The starting design is a 76-residue helical minibinder that sits against peptide methionine sulfoxide reductase MsrA, an enzyme that repairs oxidized methionine.

Target sequence: MSPASRTNTPGAGERPPGQHDASPHGPRRSRTVVLAAGCFWCLDSLARRLAGVTAVRSVYTGGTGPAEYIAVCNGTTGHAEAVEITYEPDTLPTEVLLDVFFSCHDPTSLNRQGYDVGTQYRSAMFYADRTEREEFAEAVARVQAAYDRPIVTTLEPLGRVFEAEPEHQGFHLRRPDVGYCRVIIDPKVSALRQRYAPWLRDGALV

Starting binder sequence: GLSEEFMEKVREILNFYGNLRNVMNFLADEASTEELRSFLAKMKNQKKKVAEQLGVSEDKVDRIIAITEQILGLRQ

The two are predicted to dock like this:
């Protein structure tokens, strides 16, 4: 939904109008989405590598039980491990972010991601309003053709979001040598680099 | 070989956490290659006994087998 294609064009040589060319001191567009794709260490790491992402929080949401790591790990709370991603859509189009989300996990795996089994590891998109719900539903429908099995990603209303314990924030960046990071996350980072090179920030990570 | 201390540690991790993330960390970070090979052999040859000893389903033992194989593959 970019306004960039419009031209106010009595002068064909004029710079095309677009909100993407706003002055350095003009309003910055910012958006936050909450997405679950299994272990939140994974998506947390991938999101931090995308140009236009300005904040990432690993969170618990979607349930009613205690929002703490051990309780959620036991699968009794209804919460998903999820990632709250704040980004600039003019730099990182929402469609690209959602494409990264689907590409980084198996959205046809019901209540499981790889070796992690339980509802806390479900594929889910937490919509803030009806417009966002429709946008997420359109993304699911659009990417379904890439999968032999039905996408089981749930579309859930966004409720309370509970920030996960500090040790989970940017876990891969702080502890890259831990087994889960080397075995599970590093291959996903490699795939991200191969598939989404134009959308990666330069060498510094958030 | 495979010590009782090793098996008890794996059991403790599996029963405290509801996921395999922490047992993967233990196996990848603290177990020797020899321990991993012995563990893999025991799980494959005595799956039902290992499941009973660890207090988990045989399906979970299958997932731990896959994890152990993946770790050993990375060490080559």
């Amino acid at each position: 939904m970019s306004p960039a294609s419009r031209t106010n064009t009595p002068g064909a040589g004029e710079r095309p109008p677009g909100q993407h060319d706003a002055s350095p001191h003009g309003p910055r567009r910012s958006r936050t989405v909450v997405l679950a794709a299994g272990c939140f260490w994974c998506l947390d790491s991938l999101a931090r590598r995308l140009a236009g992402v300005t904040a990432v929080r690993s969170v618990y949401t979607g349930g009613t039980g205690p929002a703490e790591y051990i309780a959620v790990c036991n699968g009794t709370t209804g919460h998903a491990e999820a990632v709250e991603i704040t980004y600039e859509p003019d730099t990182l189009p929402t469609e690209v972010l959602l494409d990264v989300f689907f590409s980084c996990h198996d959205p046809t795996s019901l209540n499981r991601q790889g070796y992690d089994v339980g509802t806390q590891y479900r594929s889910a998109m937490f919509y803030a309003d009806r417009t966002e719900r429709e946008e997420f539903a359109e993304a699911v429908a659009r990417v379904q053709a890439a999968y032999d099995r039905p996408i089981v990603t749930t579309l859930e209303p966004l409720g309370r979001v509970f920030e996960a314990e500090p040790e989970h924030q940017g876990f891969h960046l702080r502890r890259p040598d831990v087994g889960y990071c080397r075995v599970i996350i590093d291959p996903k980072v490699s795939a991200l680099r191969q598939r989404y090179a134009p959308w990666l920030r330069d060498g510094a990570l958030v | 070989g495979l010590s009782e201390e090793f098996m008890e540690k794996v059991r403790e991790i599996l029963n405290f956490y509801g996921n395999l993330r922490n047992v993967m960390n233990f196996l990848a970070d603290e177990a020797s290659t020899e321990e991993l090979r012995s563990f893999l052999a025991k799980m494959k040859n005595q799956k039902k006994k290992v499941a009973e000893q660890l207090g988990v389903s045989e399906d979970k033992v299958d997932r731990i087998i896959a994890i152990t194989e993946q770790i050993l593959g990375l060490r080559q």

All structures and effects described here are computed by a structural model and remain unverified by experiment.

From helix 2, binder Arg21 lies against target Cys39, Trp41 and Tyr180 and forms a salt bridge with Glu81, while binder Met24, Asn25, Ala28 and Asp29 line the target's Val178 to Ile184 stretch. Binder helix 5 covers target Tyr115 and Val183, and binder Phe16 and Tyr17 rest on target Ile70. Each new design is made from, and compared with, the best so far, called the incumbent.

What does D29P do to the binder's affinity for the target?

Prediction: It lowers it sharply. Binder Asp29 forms a salt bridge with target Arg182 and hydrogen-bonds to the Gly179 backbone. Proline can do neither and may distort helix 2, though this design has no reliable placement to inspect.

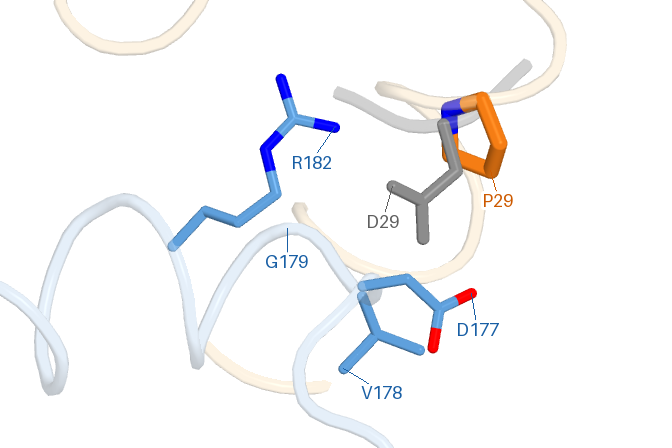
D29P beside target Val178, Gly179 and Arg182, with the old side chain gray, the new one orange and target residues blue. Only one of the repeated predictions is pictured each time, with dashes for its possible hydrogen bonds; the description keeps to bonds found in a majority of the models.

After D29W, how well does this binder bind?

Prediction: Probably far less well than before. The model cannot place the binder with confidence. Tryptophan suits a helix better than proline, so the shared problem may be losing the carboxylate that faces target Arg182.

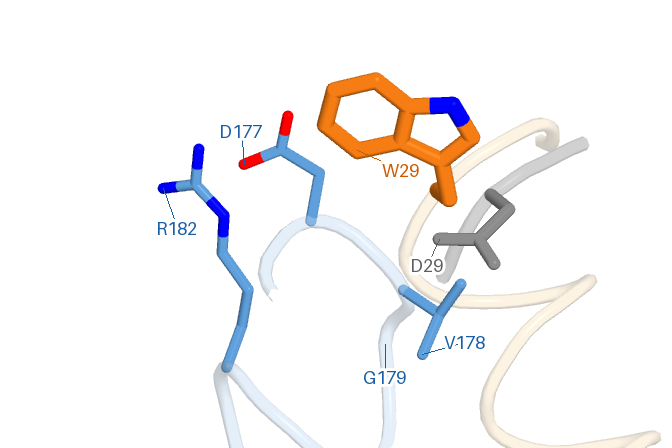
D29W beside target Val178, Gly179 and Arg182.

What is the net effect on binding when the incumbent receives Q70Y?

Prediction: A large net loss. Binder Gln70, in helix 5, hydrogen-bonds to target Tyr115 and the Val183 backbone. No dependable complex emerges with tyrosine, whose long, rigid side chain may not fit between them.

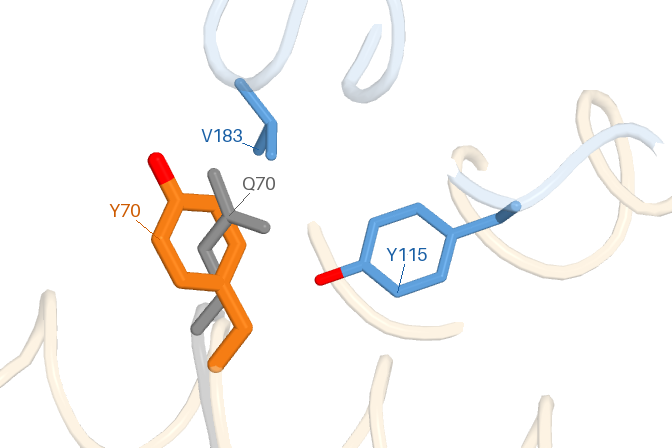
Q70Y with target Tyr115 and Val183.

Is binding preserved, improved or reduced following I67Q?

Prediction: Greatly reduced. Binder Ile67 gives the ring of target Tyr115 a nonpolar surface to rest on. Polar glutamine is presumably a poor replacement, and the binder's position becomes uncertain.

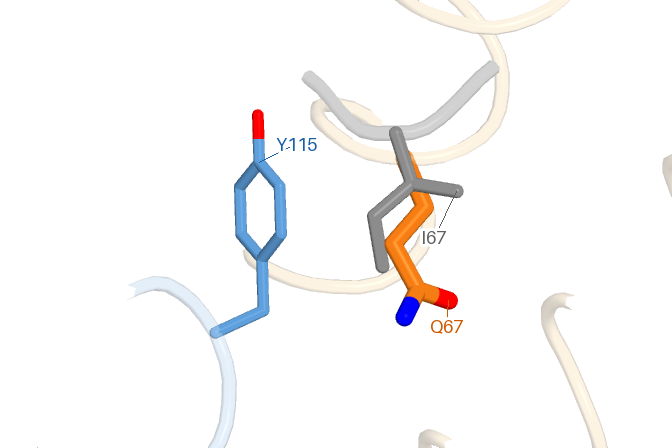
I67Q next to target Tyr115.

Can you tell whether N19F+R63K helps or damages the interface?

Prediction: Binding likely suffers badly. Binder Asn19, in a loop, hydrogen-bonds to target Tyr121, and binder Arg63 to the backbone of target Tyr115. Phenylalanine cannot make the first bond and lysine may miss the second, but no trustworthy structure results, and neither can be singled out.

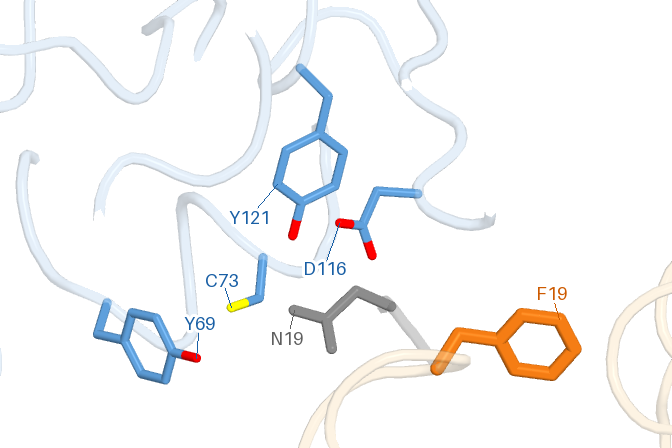
N19F laid onto the earlier design's pose, near target Tyr69, Cys73 and Tyr121.

What does Y17S do to affinity?

Prediction: Nothing meaningful; affinity holds steady. Binder Tyr17 leans on target Ile70, whereas serine only grazes target Cys73. Elsewhere, binder Asn25 gains a hydrogen bond to the backbone of target Gly179. The ring appears dispensable, but the starting design remains the incumbent.

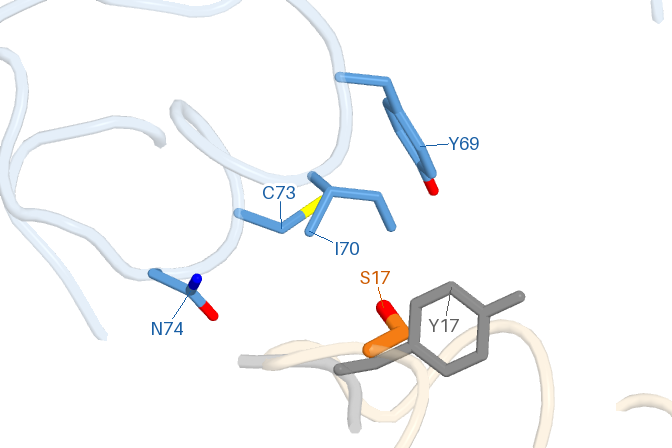
Y17S near target Tyr69, Ile70 and Cys73.

After N19S+R21D, how well does the binder bind?

Prediction: Probably much less well. No convincing bound arrangement is found. Replacing binder Arg21 removes a long side chain and turns the partner of target Glu81 negative. That is a plausible cause, although shortening binder Asn19 may contribute.

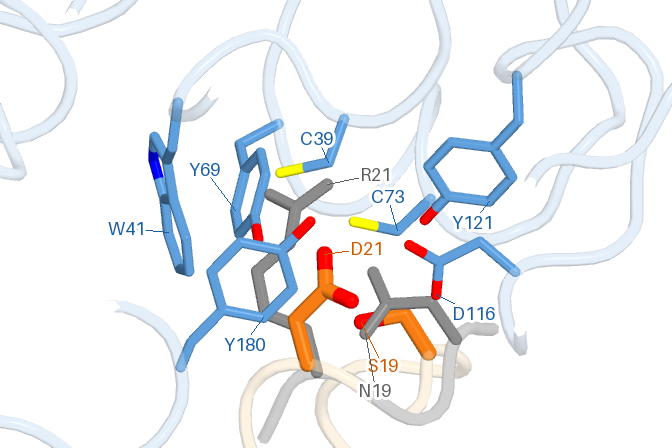
N19S+R21D among target Cys39, Trp41, Tyr69, Tyr121 and Tyr180.

What is the net effect of N25S on binding?

Prediction: A net gain, making this design the incumbent. Binder Ser25 keeps asparagine's hydrogen bond to the backbone of target Tyr180 but no longer rests on Val178. Binder Asp29 also loses its packing against target Val178, as does binder Phe16 against target Ile70. These losses do not explain the gain; perhaps the smaller side chain makes the bond with less crowding.

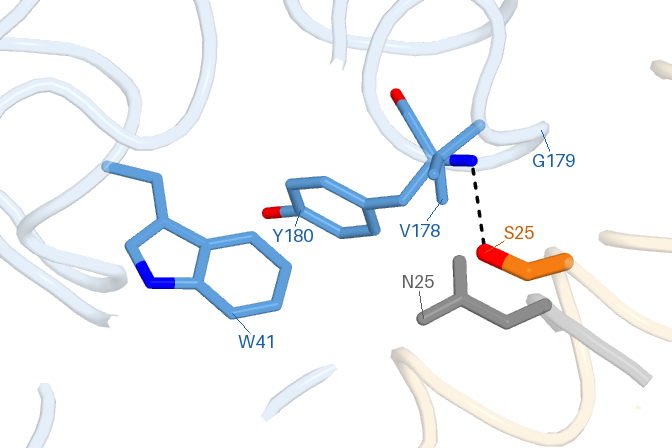
N25S beside target Val178, Gly179 and Tyr180.

Is binding preserved, improved or reduced following N19D+S25Q?

Prediction: Strongly reduced. Binder Asp19 still hydrogen-bonds to target Tyr121 but drops the incumbent's bond to target Tyr69. Binder Gln25 only brushes its neighbors, losing the bond to target Tyr180. New packing on target Tyr69, Ile70 and Cys73 apparently cannot compensate.

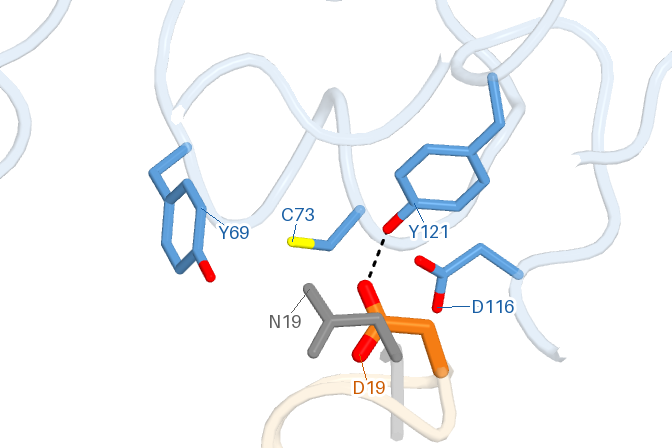
N19D with target Tyr69, Cys73, Asp116 and Tyr121.

Can you tell whether D29L+A66V helps or damages the interface?

Prediction: Binding likely suffers severely, and the binder's placement is unreliable. Leucine is another substitution that removes the charge facing target Arg182. Valine may also crowd target Tyr115, where binder Ala66 sits, but the two effects cannot be separated.

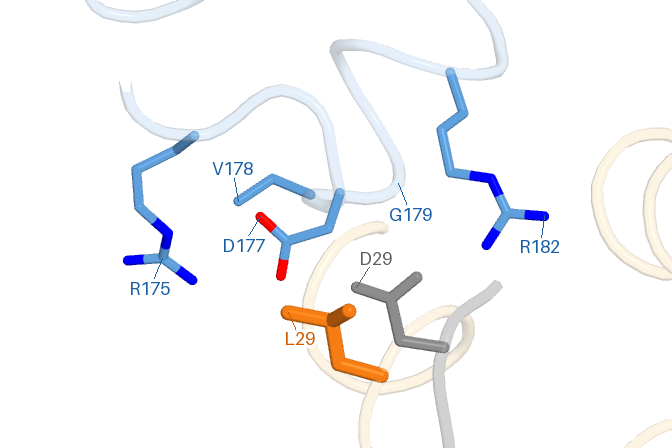
D29L near target Val178, Gly179 and Arg182.

What does A28V+Q70H do to affinity?

Prediction: It raises it substantially, and both substitutions join Ser25 in the incumbent. Binder Val28 keeps alanine's contact with target Gly179 and also reaches Val183. Binder His70 still hydrogen-bonds to target Tyr115 and touches Val183, though glutamine's backbone bond is gone. Fuller burial of target Val183 may be the reason, but neither substitution is tested alone.

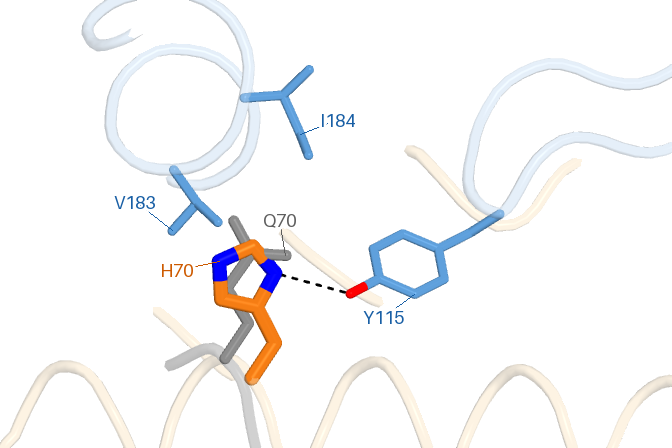
Q70H with target Tyr115, Val183 and Ile184.

After R63H, how well does the binder bind?

Prediction: Probably far less well. Binder His63 stays against target Val117 but loses the hydrogen bond to the Tyr115 backbone, probably for lack of arginine's reach. Binder His70 also loses its packing on target Val183.

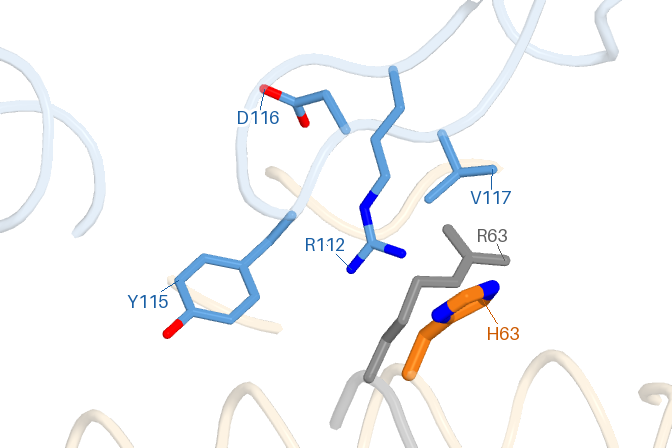
R63H beside target Arg112, Tyr115 and Val117.

What is the net effect on binding when the incumbent receives R63N+H70S?

Prediction: A large net loss. Both shorter side chains give up their hydrogen bonds to target Tyr115 and merely skim the surface, which suggests that helix 5 loses much of its grip. Binder Asn19 also loses its bond to target Tyr69.

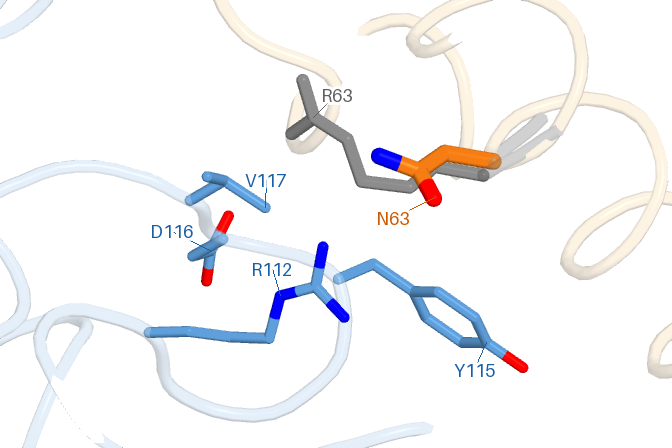
R63N beside target Arg112, Tyr115 and Val117.

Is binding preserved, improved or reduced following N22Y?

Prediction: Improved, and the substitution is carried forward. Binder Asn22, in helix 2, hardly reaches target Tyr69, whereas tyrosine settles against both target Trp41 and Tyr69. Its broad ring probably covers aromatic surface that asparagine leaves exposed.

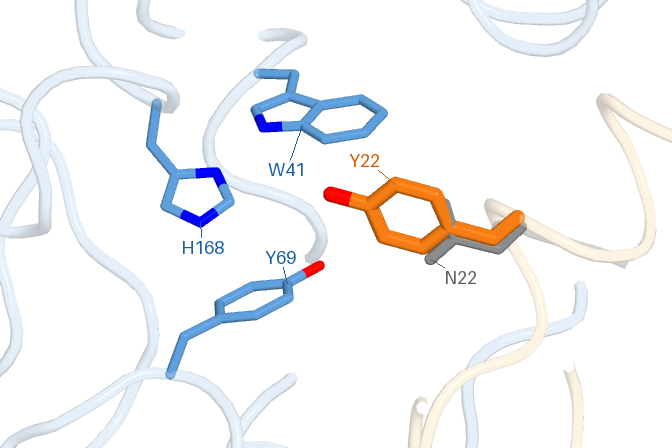
N22Y with target Trp41, Tyr69 and His168.

Can you tell whether M24E+S25M helps or damages the interface?

Prediction: Binding likely suffers greatly, with no credible complex to examine. Binder Met24 nestles among target Tyr115, Tyr180, Val183 and Ile184, a hydrophobic setting where burying glutamate should be costly. Replacing binder Ser25 also trades a small hydroxyl for bulk, so either change could be responsible.

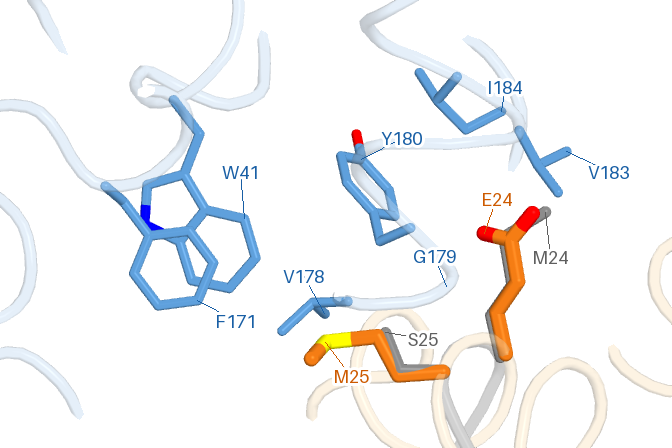
M24E+S25M laid onto the earlier design's pose, near target Val178, Tyr180, Val183 and Ile184.

What does Y22R+S25T do to affinity?

Prediction: It lowers it. Binder Thr25 retains the bond to the backbone of target Tyr180 and adds contact with Val178, while binder Arg22 only grazes target Trp41. Lost aromatic packing is a likely cause, though threonine's extra methyl group may matter too.

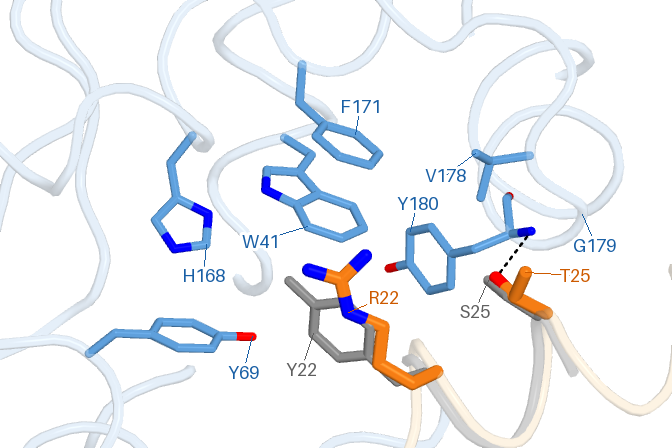
Y22R+S25T among target Trp41, Tyr69, Val178 and Tyr180.

After H70L, how well does the binder bind?

Prediction: Probably about as well as before, so the incumbent keeps His70. Binder Leu70 trades the hydrogen bond to target Tyr115 for nonpolar contact and still meets target Val183, while binder Met24 loses its packing there. That hydrogen bond seems replaceable.

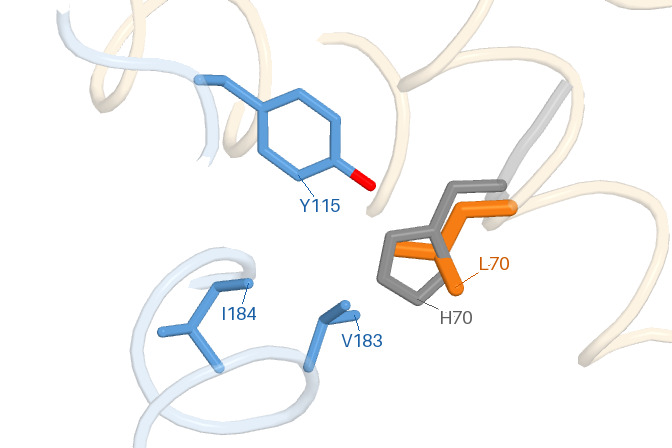
H70L with target Tyr115, Val183 and Ile184.

The best design overall carries N22Y+N25S+A28V+Q70H. Its interface is modelled with confidence, and it is predicted to bind far better than the starting design.

Final binder sequence: GLSEEFMEKVREILNFYGNLRYVMSFLVDEASTEELRSFLAKMKNQKKKVAEQLGVSEDKVDRIIAITEHILGLRQ

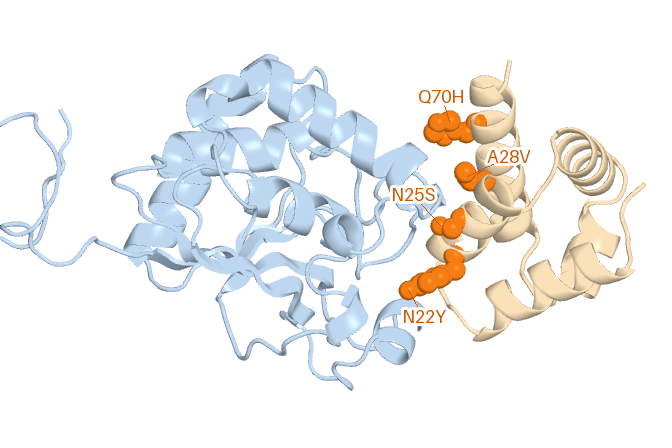
The whole final complex, with the target pale blue, the binder pale orange and the side chains that differ from the start as orange spheres.

The predictions favor a binder that holds this target with helices 2 and 5. On helix 2, they favor an aromatic residue at binder position 22 against target Trp41 and Tyr69, a small hydrogen-bonding serine at 25 by the backbone of target Tyr180, and aspartate at 29 opposite target Arg182. Paired substitutions give less direct support to binder Arg21 facing target Glu81, and to nonpolar binder Met24 and Val28 around target Val183.

On helix 5, they favor a long arginine at binder position 63 to reach the backbone of target Tyr115, and hydrophobic isoleucine at 67 against its ring. Binder position 70 accepts a medium-sized histidine or leucine, and loop position 17 tolerates losing its ring.

The predictions argue against removing the charge at binder position 29, shortening 63, making 67 polar or putting tyrosine at 70. With less certainty, they also discourage acidic residues at 21 or 24, long side chains at 25, and replacing binder Asn19.